Mutating a nanobody against a phage replisome organizer protein

The target is the phage replisome organizer protein from Lactococcus lactis subsp. cremoris, or possibly one domain of it: MEKEKKTETEELFSNYFSIFTNLSKKNLSRRAMALQVFITLSYEQKERSVIGANNYVEYYKSKNPGDNEAKFSINAYEFLSNMMFEEYQQKVKVKKETLGGLI

The starting nanobody, numbered sequentially along its chain, is: QVQLVESGGGSVQAGGSLRLSCAASGYTVENGVSAWFRQAPGKGDERVAVINSLFGITNYADSVKGRFTISQDNAKNTVYLQMNSLKPEDTALYYCASFQVSRSGGLTRNWGQGTQVTVSS

Folding the sequences together gives this model.
């Protein structure tokens, strides 16, 4: 194991966490707690957390355009610890506003 | 300085049981993340089990779910792997690992030397 350098875990976590810190600086806290949860995830769950984080941020911004600091967003630690990324594996469609429809 | 010392390996017939121990020093198992890995002949490393005592989380590789149990004894600062219903495919060098996360969010890994498990048909 002497050759273990920067692992997929550290790289995936850095990506995951940067998505949230780019959304809101409130996520600069609790990094160590988030990493401790992230370590316990399976490899597939680690990958899904990055996908979920990207889709969540896209969704949040689309629904909260006036919240420039993302004050009401879920933080990176809670998003992991509650397995919330599983709800965001698909891009959330933005409904078109049309006359008489929700299509 | 973190040191991890495994014991409890050996030879056993298929269907048998073994309990591995990992005595830790320089690292408090209650406050961190511990895992068991294995390396079978001709294969890469596989994480078979992980425990995060801080959040009460355990996770297992699919190949061992329902047969292996990770646990710890905080008073002895020791991590265990209970292996039941052993199969020849479980033959491997088993080694424990610790994961320490600094306040700055850095990750430090420490590895034991391992203990051999051989399961005969």
């Amino acid at each position: 194991m002497e050759k273990e350098k920067k692992t997929e875990t550290e790289e995936l976590f850095s990506n995951y966490f940067s998505i949230f810190t780019n959304l809101s600086k409130k996520n600069l806290s609790r990094r160590a707690m988030a990493l401790q949860v992230f370590i316990t995830l399976s490899y597939e769950q680690k990958e899904r957390s990055v996908i979920g984080a990207n889709n969540y941020v896209e969704y949040y911004k689309s629904k909260n355009p006036g919240d420039n600091e993302a004050k009401f967003s879920i933080n990176a630690y809670e998003f992991l610890s509650n397995m919330m990324f599983e709800e965001y594996q698909q891009k959330v469609k933005v409904k078109k506003e049309t006359l008489g429809g929700l299509i | 300085q973190v040191q991890l010392v495994e014991s409890g390996g050996g030879s056993v017939q298929a269907g048998g049981s073994l309990r591995l121990s990992c005595a830790a020093s320089g690292y408090t198992v209650e406050n961190g993340v511990s895992a068991w890995f294995r390396q079978a002949p001709g294969k890469g490393d596989e994480r078979v089990a992980v425990i995060n005592s801080l959040f009460g989380i355990t996770n297992y590789a699919d190949s061992v779910k329902g047969r292996f149990t990770i646990s710890q004894d905080n008073a002895k600062n020791t991590v265990y792997l209970q292996m039941n219903s052993l199969k020849p495919e479980d033959t491997a060098l088993y080694y424990c690992a610790s994961f320490q996360v600094s306040r700055s969010g850095g990750l430090t890994r420490n590895w034991g030397q391992g203990t051999q498990v051989t399961v005969s048909s």

All structures and effects described here are a model's predictions and have not been verified by measurement.

What happens when the starting nanobody receives N52I+F55L in CDR2?

Prediction: Computed binding goes down sharply, and no reliable pose emerges. The nanobody's N52 only grazes target Q36 and T40, but its F55 rests against M33, Q36 and V37. Leucine may cover that helical surface less well than a ring, though neither mutation is tested alone.

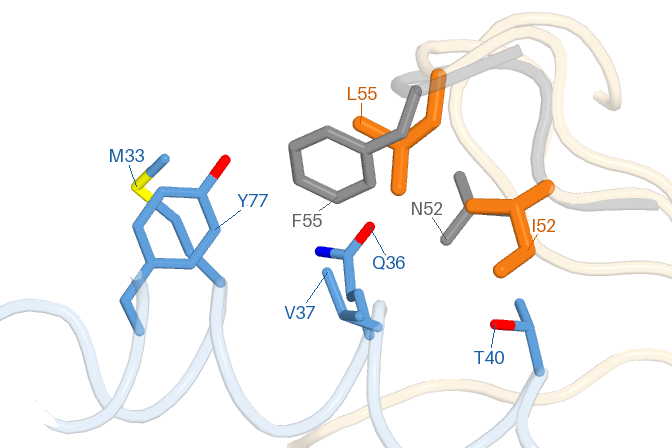
N52I+F55L is overlaid on the earlier pose near target M33, Q36, V37 and T40, with old side chains gray, new ones orange and target residues blue. Each close-up shows one of several predicted models, with close polar atoms joined by dashes; the text counts only contacts that most of the models share.

How does the starting design respond to V33A+I57T, in CDR1 and CDR2?

Prediction: There is a large drop in computed binding, with no dependable pose. Originally, V33 lies against target I39 and I57 against target T40. Both replacements are smaller and threonine is more polar, so lost nonpolar contact is a plausible cause.

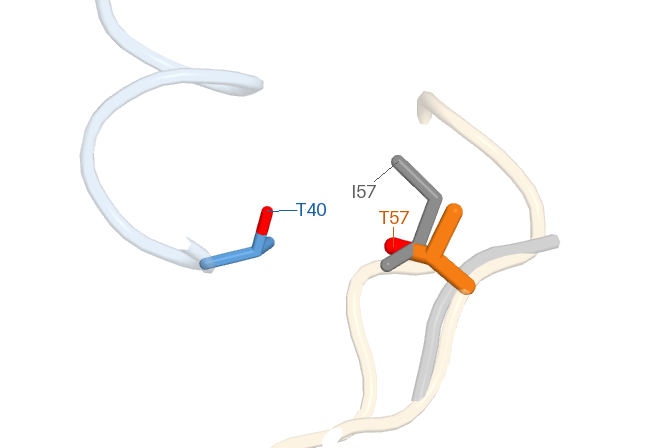
I57T is placed on the earlier pose beside target T40.

What does V101H+L107N do in CDR3?

Prediction: Computed binding falls steeply, and the model cannot settle on a pose. V101 normally meets target A32, L35 and Q36, while L107 meets target E10 and I39. Polar replacements probably pay to shed water here without finding enough hydrogen-bond partners.

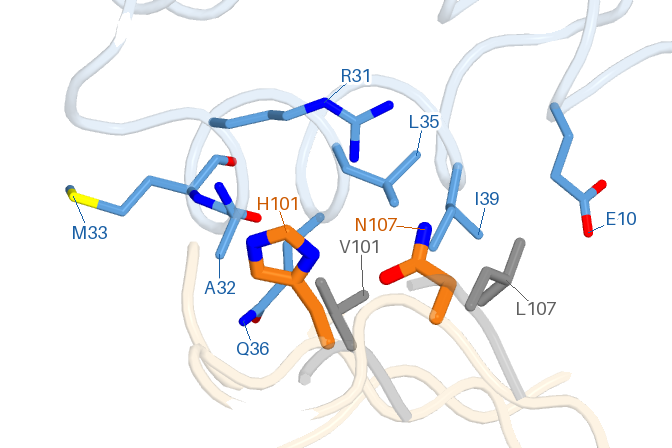
V101H+L107N is superimposed on the earlier pose among target E10, A32, L35, Q36 and I39.

What follows from N31P in CDR1 together with R109E in CDR3?

Prediction: Computed binding goes far down, leaving the pose uncertain. N31 hardly reaches target Q36, whereas R109 forms a salt bridge with target E10. Glutamate would replace that attraction with repulsion, and proline may also distort CDR1.

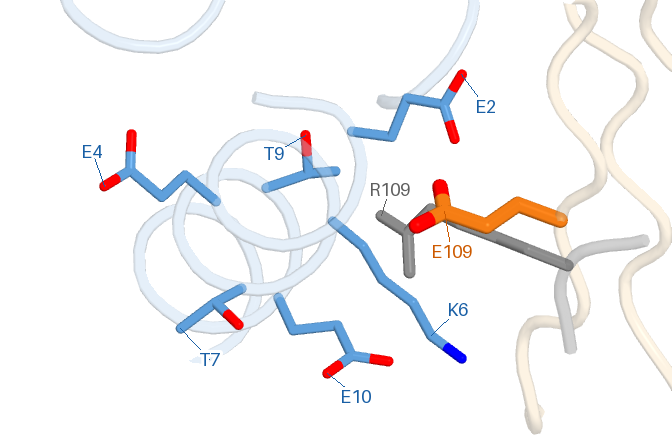
R109E appears near target E4, K6 and E10.

How does G32A+N52L+F55L, spanning CDR1 and CDR2, compare with the start?

Prediction: A large loss of computed binding results, again without a trustworthy pose. G32 has no stable target contact and N52 only faint ones, while F55 covers target M33, Q36 and V37. Both trials containing F55L fare badly, which casts suspicion on it without isolating it.

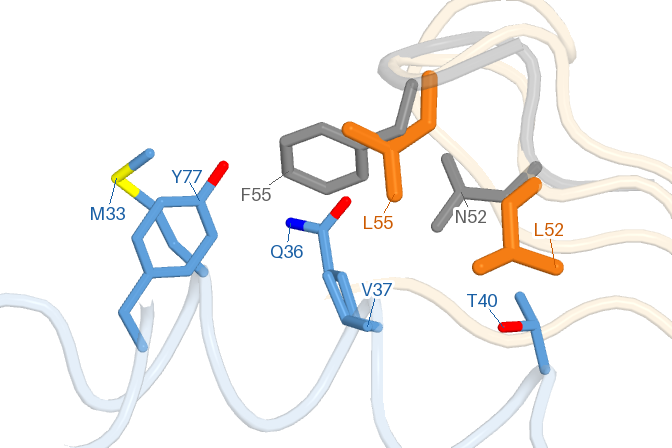
N52L+F55L is laid over the earlier pose beside target M33, Q36, V37 and T40.

What if tyrosines enter CDR2 and CDR3 through F55Y+R109Y?

Prediction: Computed binding goes down. Y55 keeps target M33 and Q36 but loses V37. Y109 leans on target K6 and gives up the E10 salt bridge. The nanobody's L107 gains a backbone hydrogen bond to K6, apparently too little to compensate.

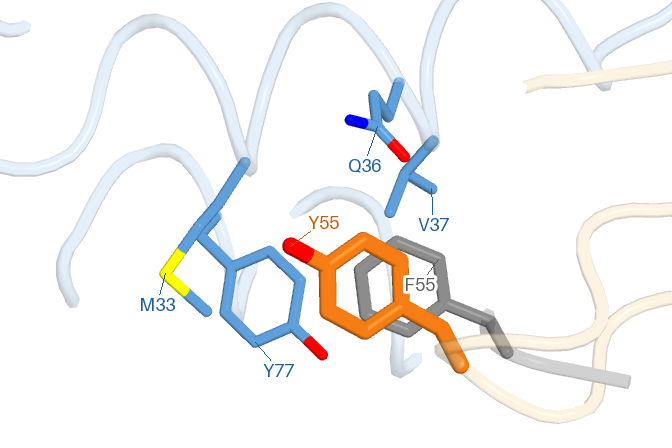
F55Y is shown with target M33, Q36, V37 and Y77.

Where does V50N+L107H, in CDR2 and CDR3, take the design?

Prediction: Computed binding drops heavily, and no convincing pose is found. V50 ordinarily touches target T40, and L107 touches target E10 and I39. As with L107N, polar groups may be poor substitutes for these hydrocarbon contacts. The start remains the best design so far.

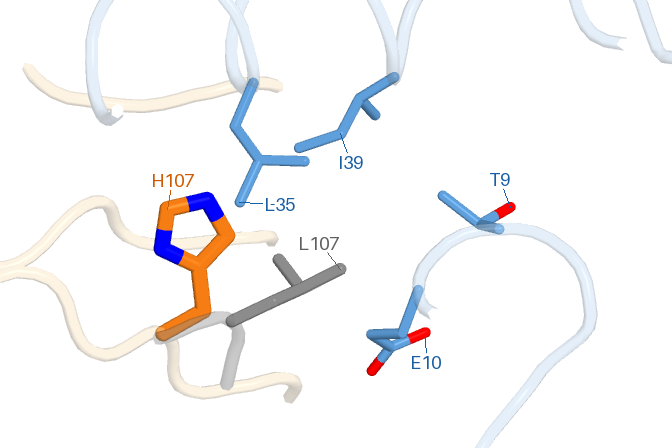
L107H is set on the earlier pose near target T9, E10, L35 and I39.

What is the effect of V50Y+I57Y in CDR2 with G105Y in CDR3?

Prediction: Down goes computed binding, by a wide margin, and the pose is unresolved. In the starting design, V50 and I57 both sit against target T40, and G105 makes a backbone hydrogen bond to target R31. Three bulky rings may crowd these close approaches.

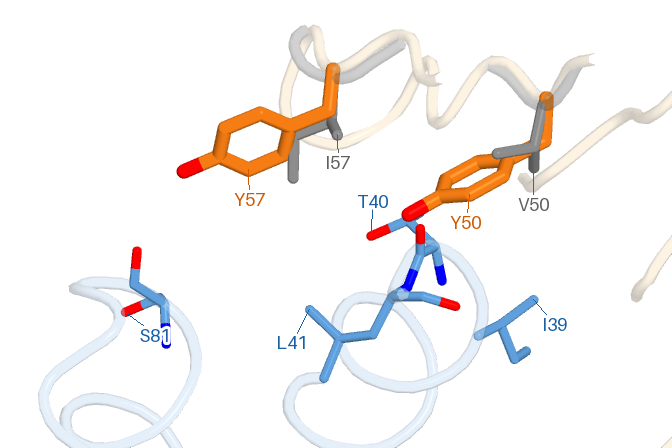
V50Y+I57Y is overlaid on the earlier pose around target I39, T40 and L41.

What comes of L54K in CDR2 with G105A+L107I in CDR3?

Prediction: Computed binding goes up, making this the best design so far, and all three mutations carry forward. A105 rests against target R31 in place of glycine's backbone hydrogen bond. I107 retains target E10 and I39 and adds L35, while position 54 makes no lasting contact before or after. Closer nonpolar packing in CDR3 is a likely explanation, but the contributions are not separated.

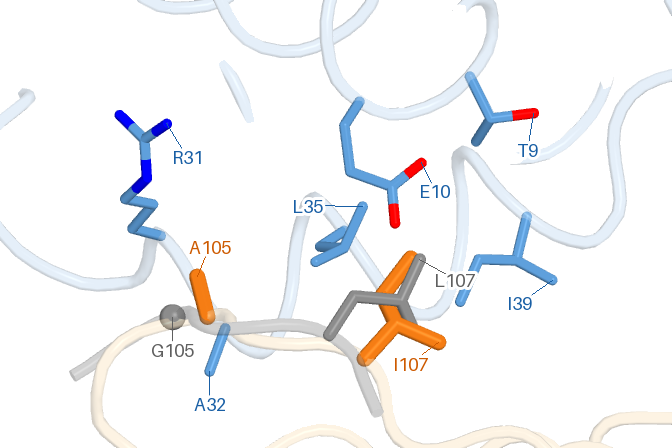
G105A+L107I is shown among target E10, R31, L35 and I39.

How does this new design take K54L+R103D+A105G, which includes two reversions?

Prediction: Computed binding declines. G105 merely brushes target R31 and L35, D103 loses arginine's faint contact with target A32, and position 54 still has no steady partner. The nanobody's N52 gains a hydrogen bond to target Q36. The result fits a useful methyl group at 105, although the two charge changes could also matter.

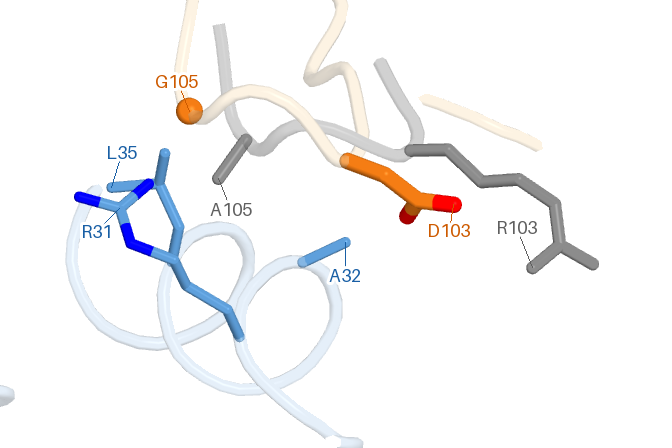
R103D+A105G appears beside target R31, A32 and L35.

What happens to the best design so far with F99W+V101M+I107F in CDR3?

Prediction: Computed binding goes down a long way, with no reliable pose. Beforehand, F99, V101 and I107 together cover target A32, L35, Q36 and I39, and I107 also reaches E10. The replacements are hydrophobic but larger, suggesting that shape matters as well as greasiness.

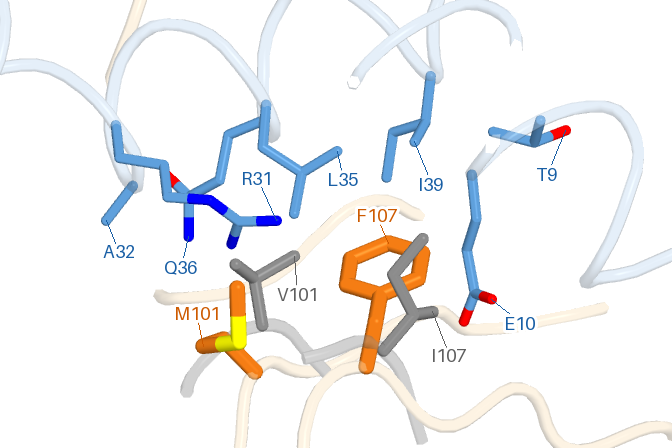
V101M+I107F is shown with target E10, A32, L35, Q36 and I39.

What do two CDR3 asparagines, S102N+R109N, do?

Prediction: The fall in computed binding is large. N109 loses the salt bridge to target E10 and scarcely reaches target K6, which arginine lay against. N102 loses serine's marginal contact with target A32. The nanobody gains Y95 packing on target M1 and an I107 backbone hydrogen bond to E10, but these seem unable to replace the charge pair.

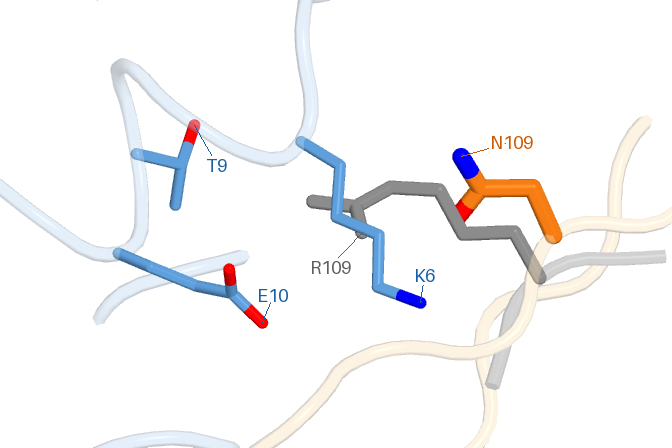
R109N appears near target K6, T9 and E10.

How does F55Y in CDR2 fare when paired with I107P in CDR3?

Prediction: Computed binding sinks markedly, and the model offers no firm pose. F55 had covered target M33, Q36 and V37, and I107 had covered target E10, L35 and I39. Since the earlier F55Y variant retained a pose, proline is a reasonable suspect, having a shorter reach and a restricted backbone.

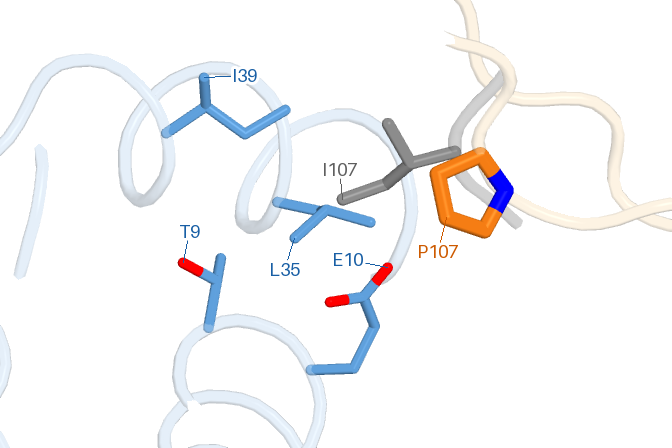
I107P is superimposed on the earlier pose by target T9, E10, L35 and I39.

What does N52L+S53A in CDR2 do to the best design so far?

Prediction: Computed binding rises, and both mutations are kept. L52 packs against target Q36, V37 and T40, where asparagine made only glancing contact. Position 53 has no steady target contact either way. The nanobody's F55 lets go of Q36, while its N31 gains a backbone hydrogen bond to that residue. Leucine probably fills a gap, which suggests that the earlier loss with N52L came from its companions, G32A and F55L.

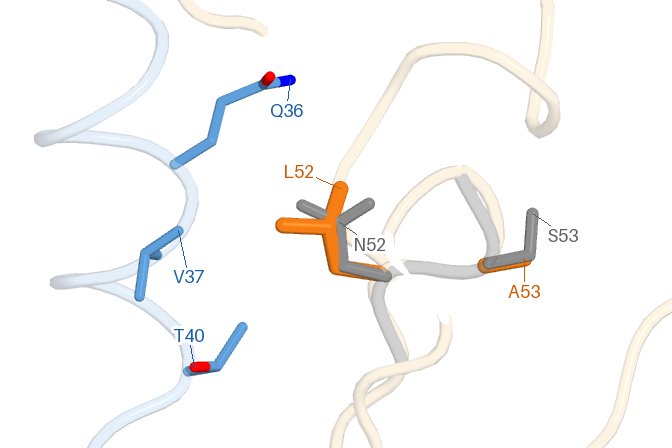
N52L+S53A is shown beside target Q36, V37 and T40.

How does the updated design respond to V33N in CDR1 with I107H+R109N in CDR3?

Prediction: Computed binding goes down severely, with no dependable pose. Before mutation, V33 meets target Q36 and I39, I107 meets target E10, L35 and I39, and R109 pairs with E10. Making two nonpolar contacts polar while removing a salt bridge probably weakens several supports at once.

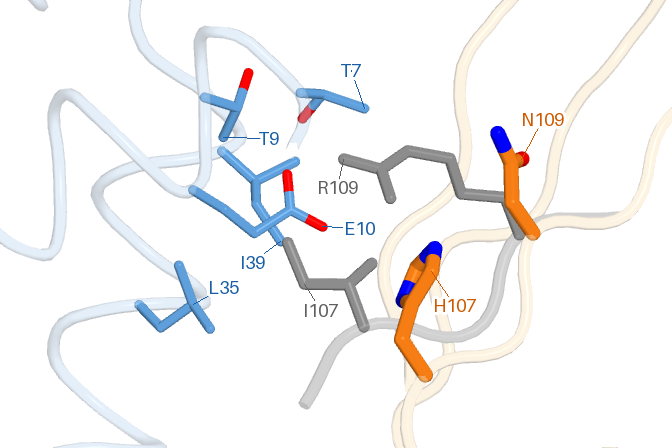
I107H+R109N is laid over the earlier pose near target E10, L35 and I39.

What results from F99Y+G106T in CDR3?

Prediction: Computed binding goes up, and both mutations stay. Y99 preserves the ring's contact with target I39 and adds a hydrogen bond to target E4. T106 lightly touches target L35, where glycine had no stable contact. The new hydrogen bond is an appealing explanation, though threonine could also help by stiffening the loop.

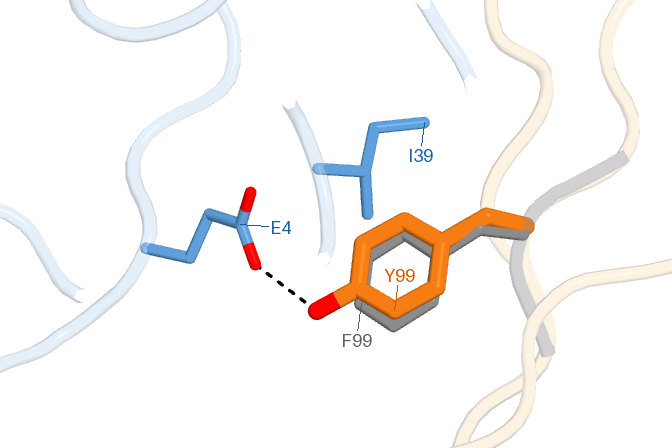
F99Y appears with target E4 and I39.

This is the best design overall. It carries N52L+S53A+L54K+F99Y+G105A+G106T+L107I, with a confidently modelled interface and computed binding far above the start.

Its sequence is: QVQLVESGGGSVQAGGSLRLSCAASGYTVENGVSAWFRQAPGKGDERVAVILAKFGITNYADSVKGRFTISQDNAKNTVYLQMNSLKPEDTALYYCASYQVSRSATITRNWGQGTQVTVSS

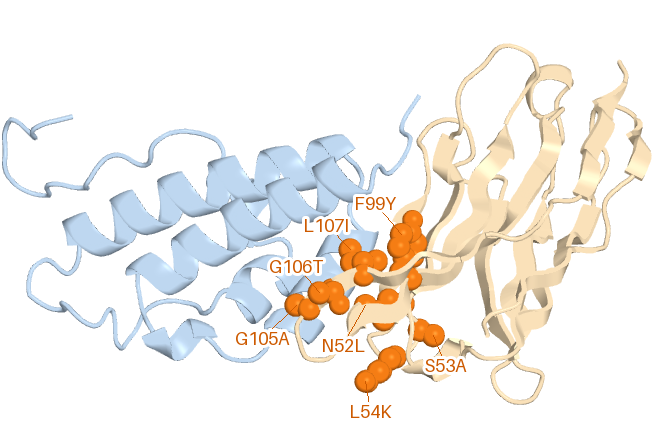
The whole final complex shows the target in pale blue, the nanobody in pale orange and side chains that differ from the start as orange spheres.

The predictions favor close nonpolar coverage of the target's helical surface from R31 to T40. Compact nanobody side chains supply most of it: V33 and I107 at target I39, V101 at A32, L35 and Q36, A105 at R31, and V50, L52 and I57 around T40. The rings of F55, at target M33 and V37, and Y99, at I39, complete the patch.

Around it, the predictions favor polar groups with definite partners. The nanobody's R109 pairs with target E10, its Y99 hydrogen-bonds to E4, and its N31 makes a backbone hydrogen bond to Q36. Two unmutated residues also participate. Framework R47 pairs with target E4 and bonds to the backbone of I39, T40 and L41, despite the nearby positive K46, while N59 bonds to target Q45 and the T40 backbone.

Computed binding falls in trials that replace F55 or R109, put polar residues at 33, 50, 57, 101 or 107, introduce proline, or enlarge several packed side chains together. Because every trial combines mutations, these are patterns to avoid, with the role of each single residue still an inference.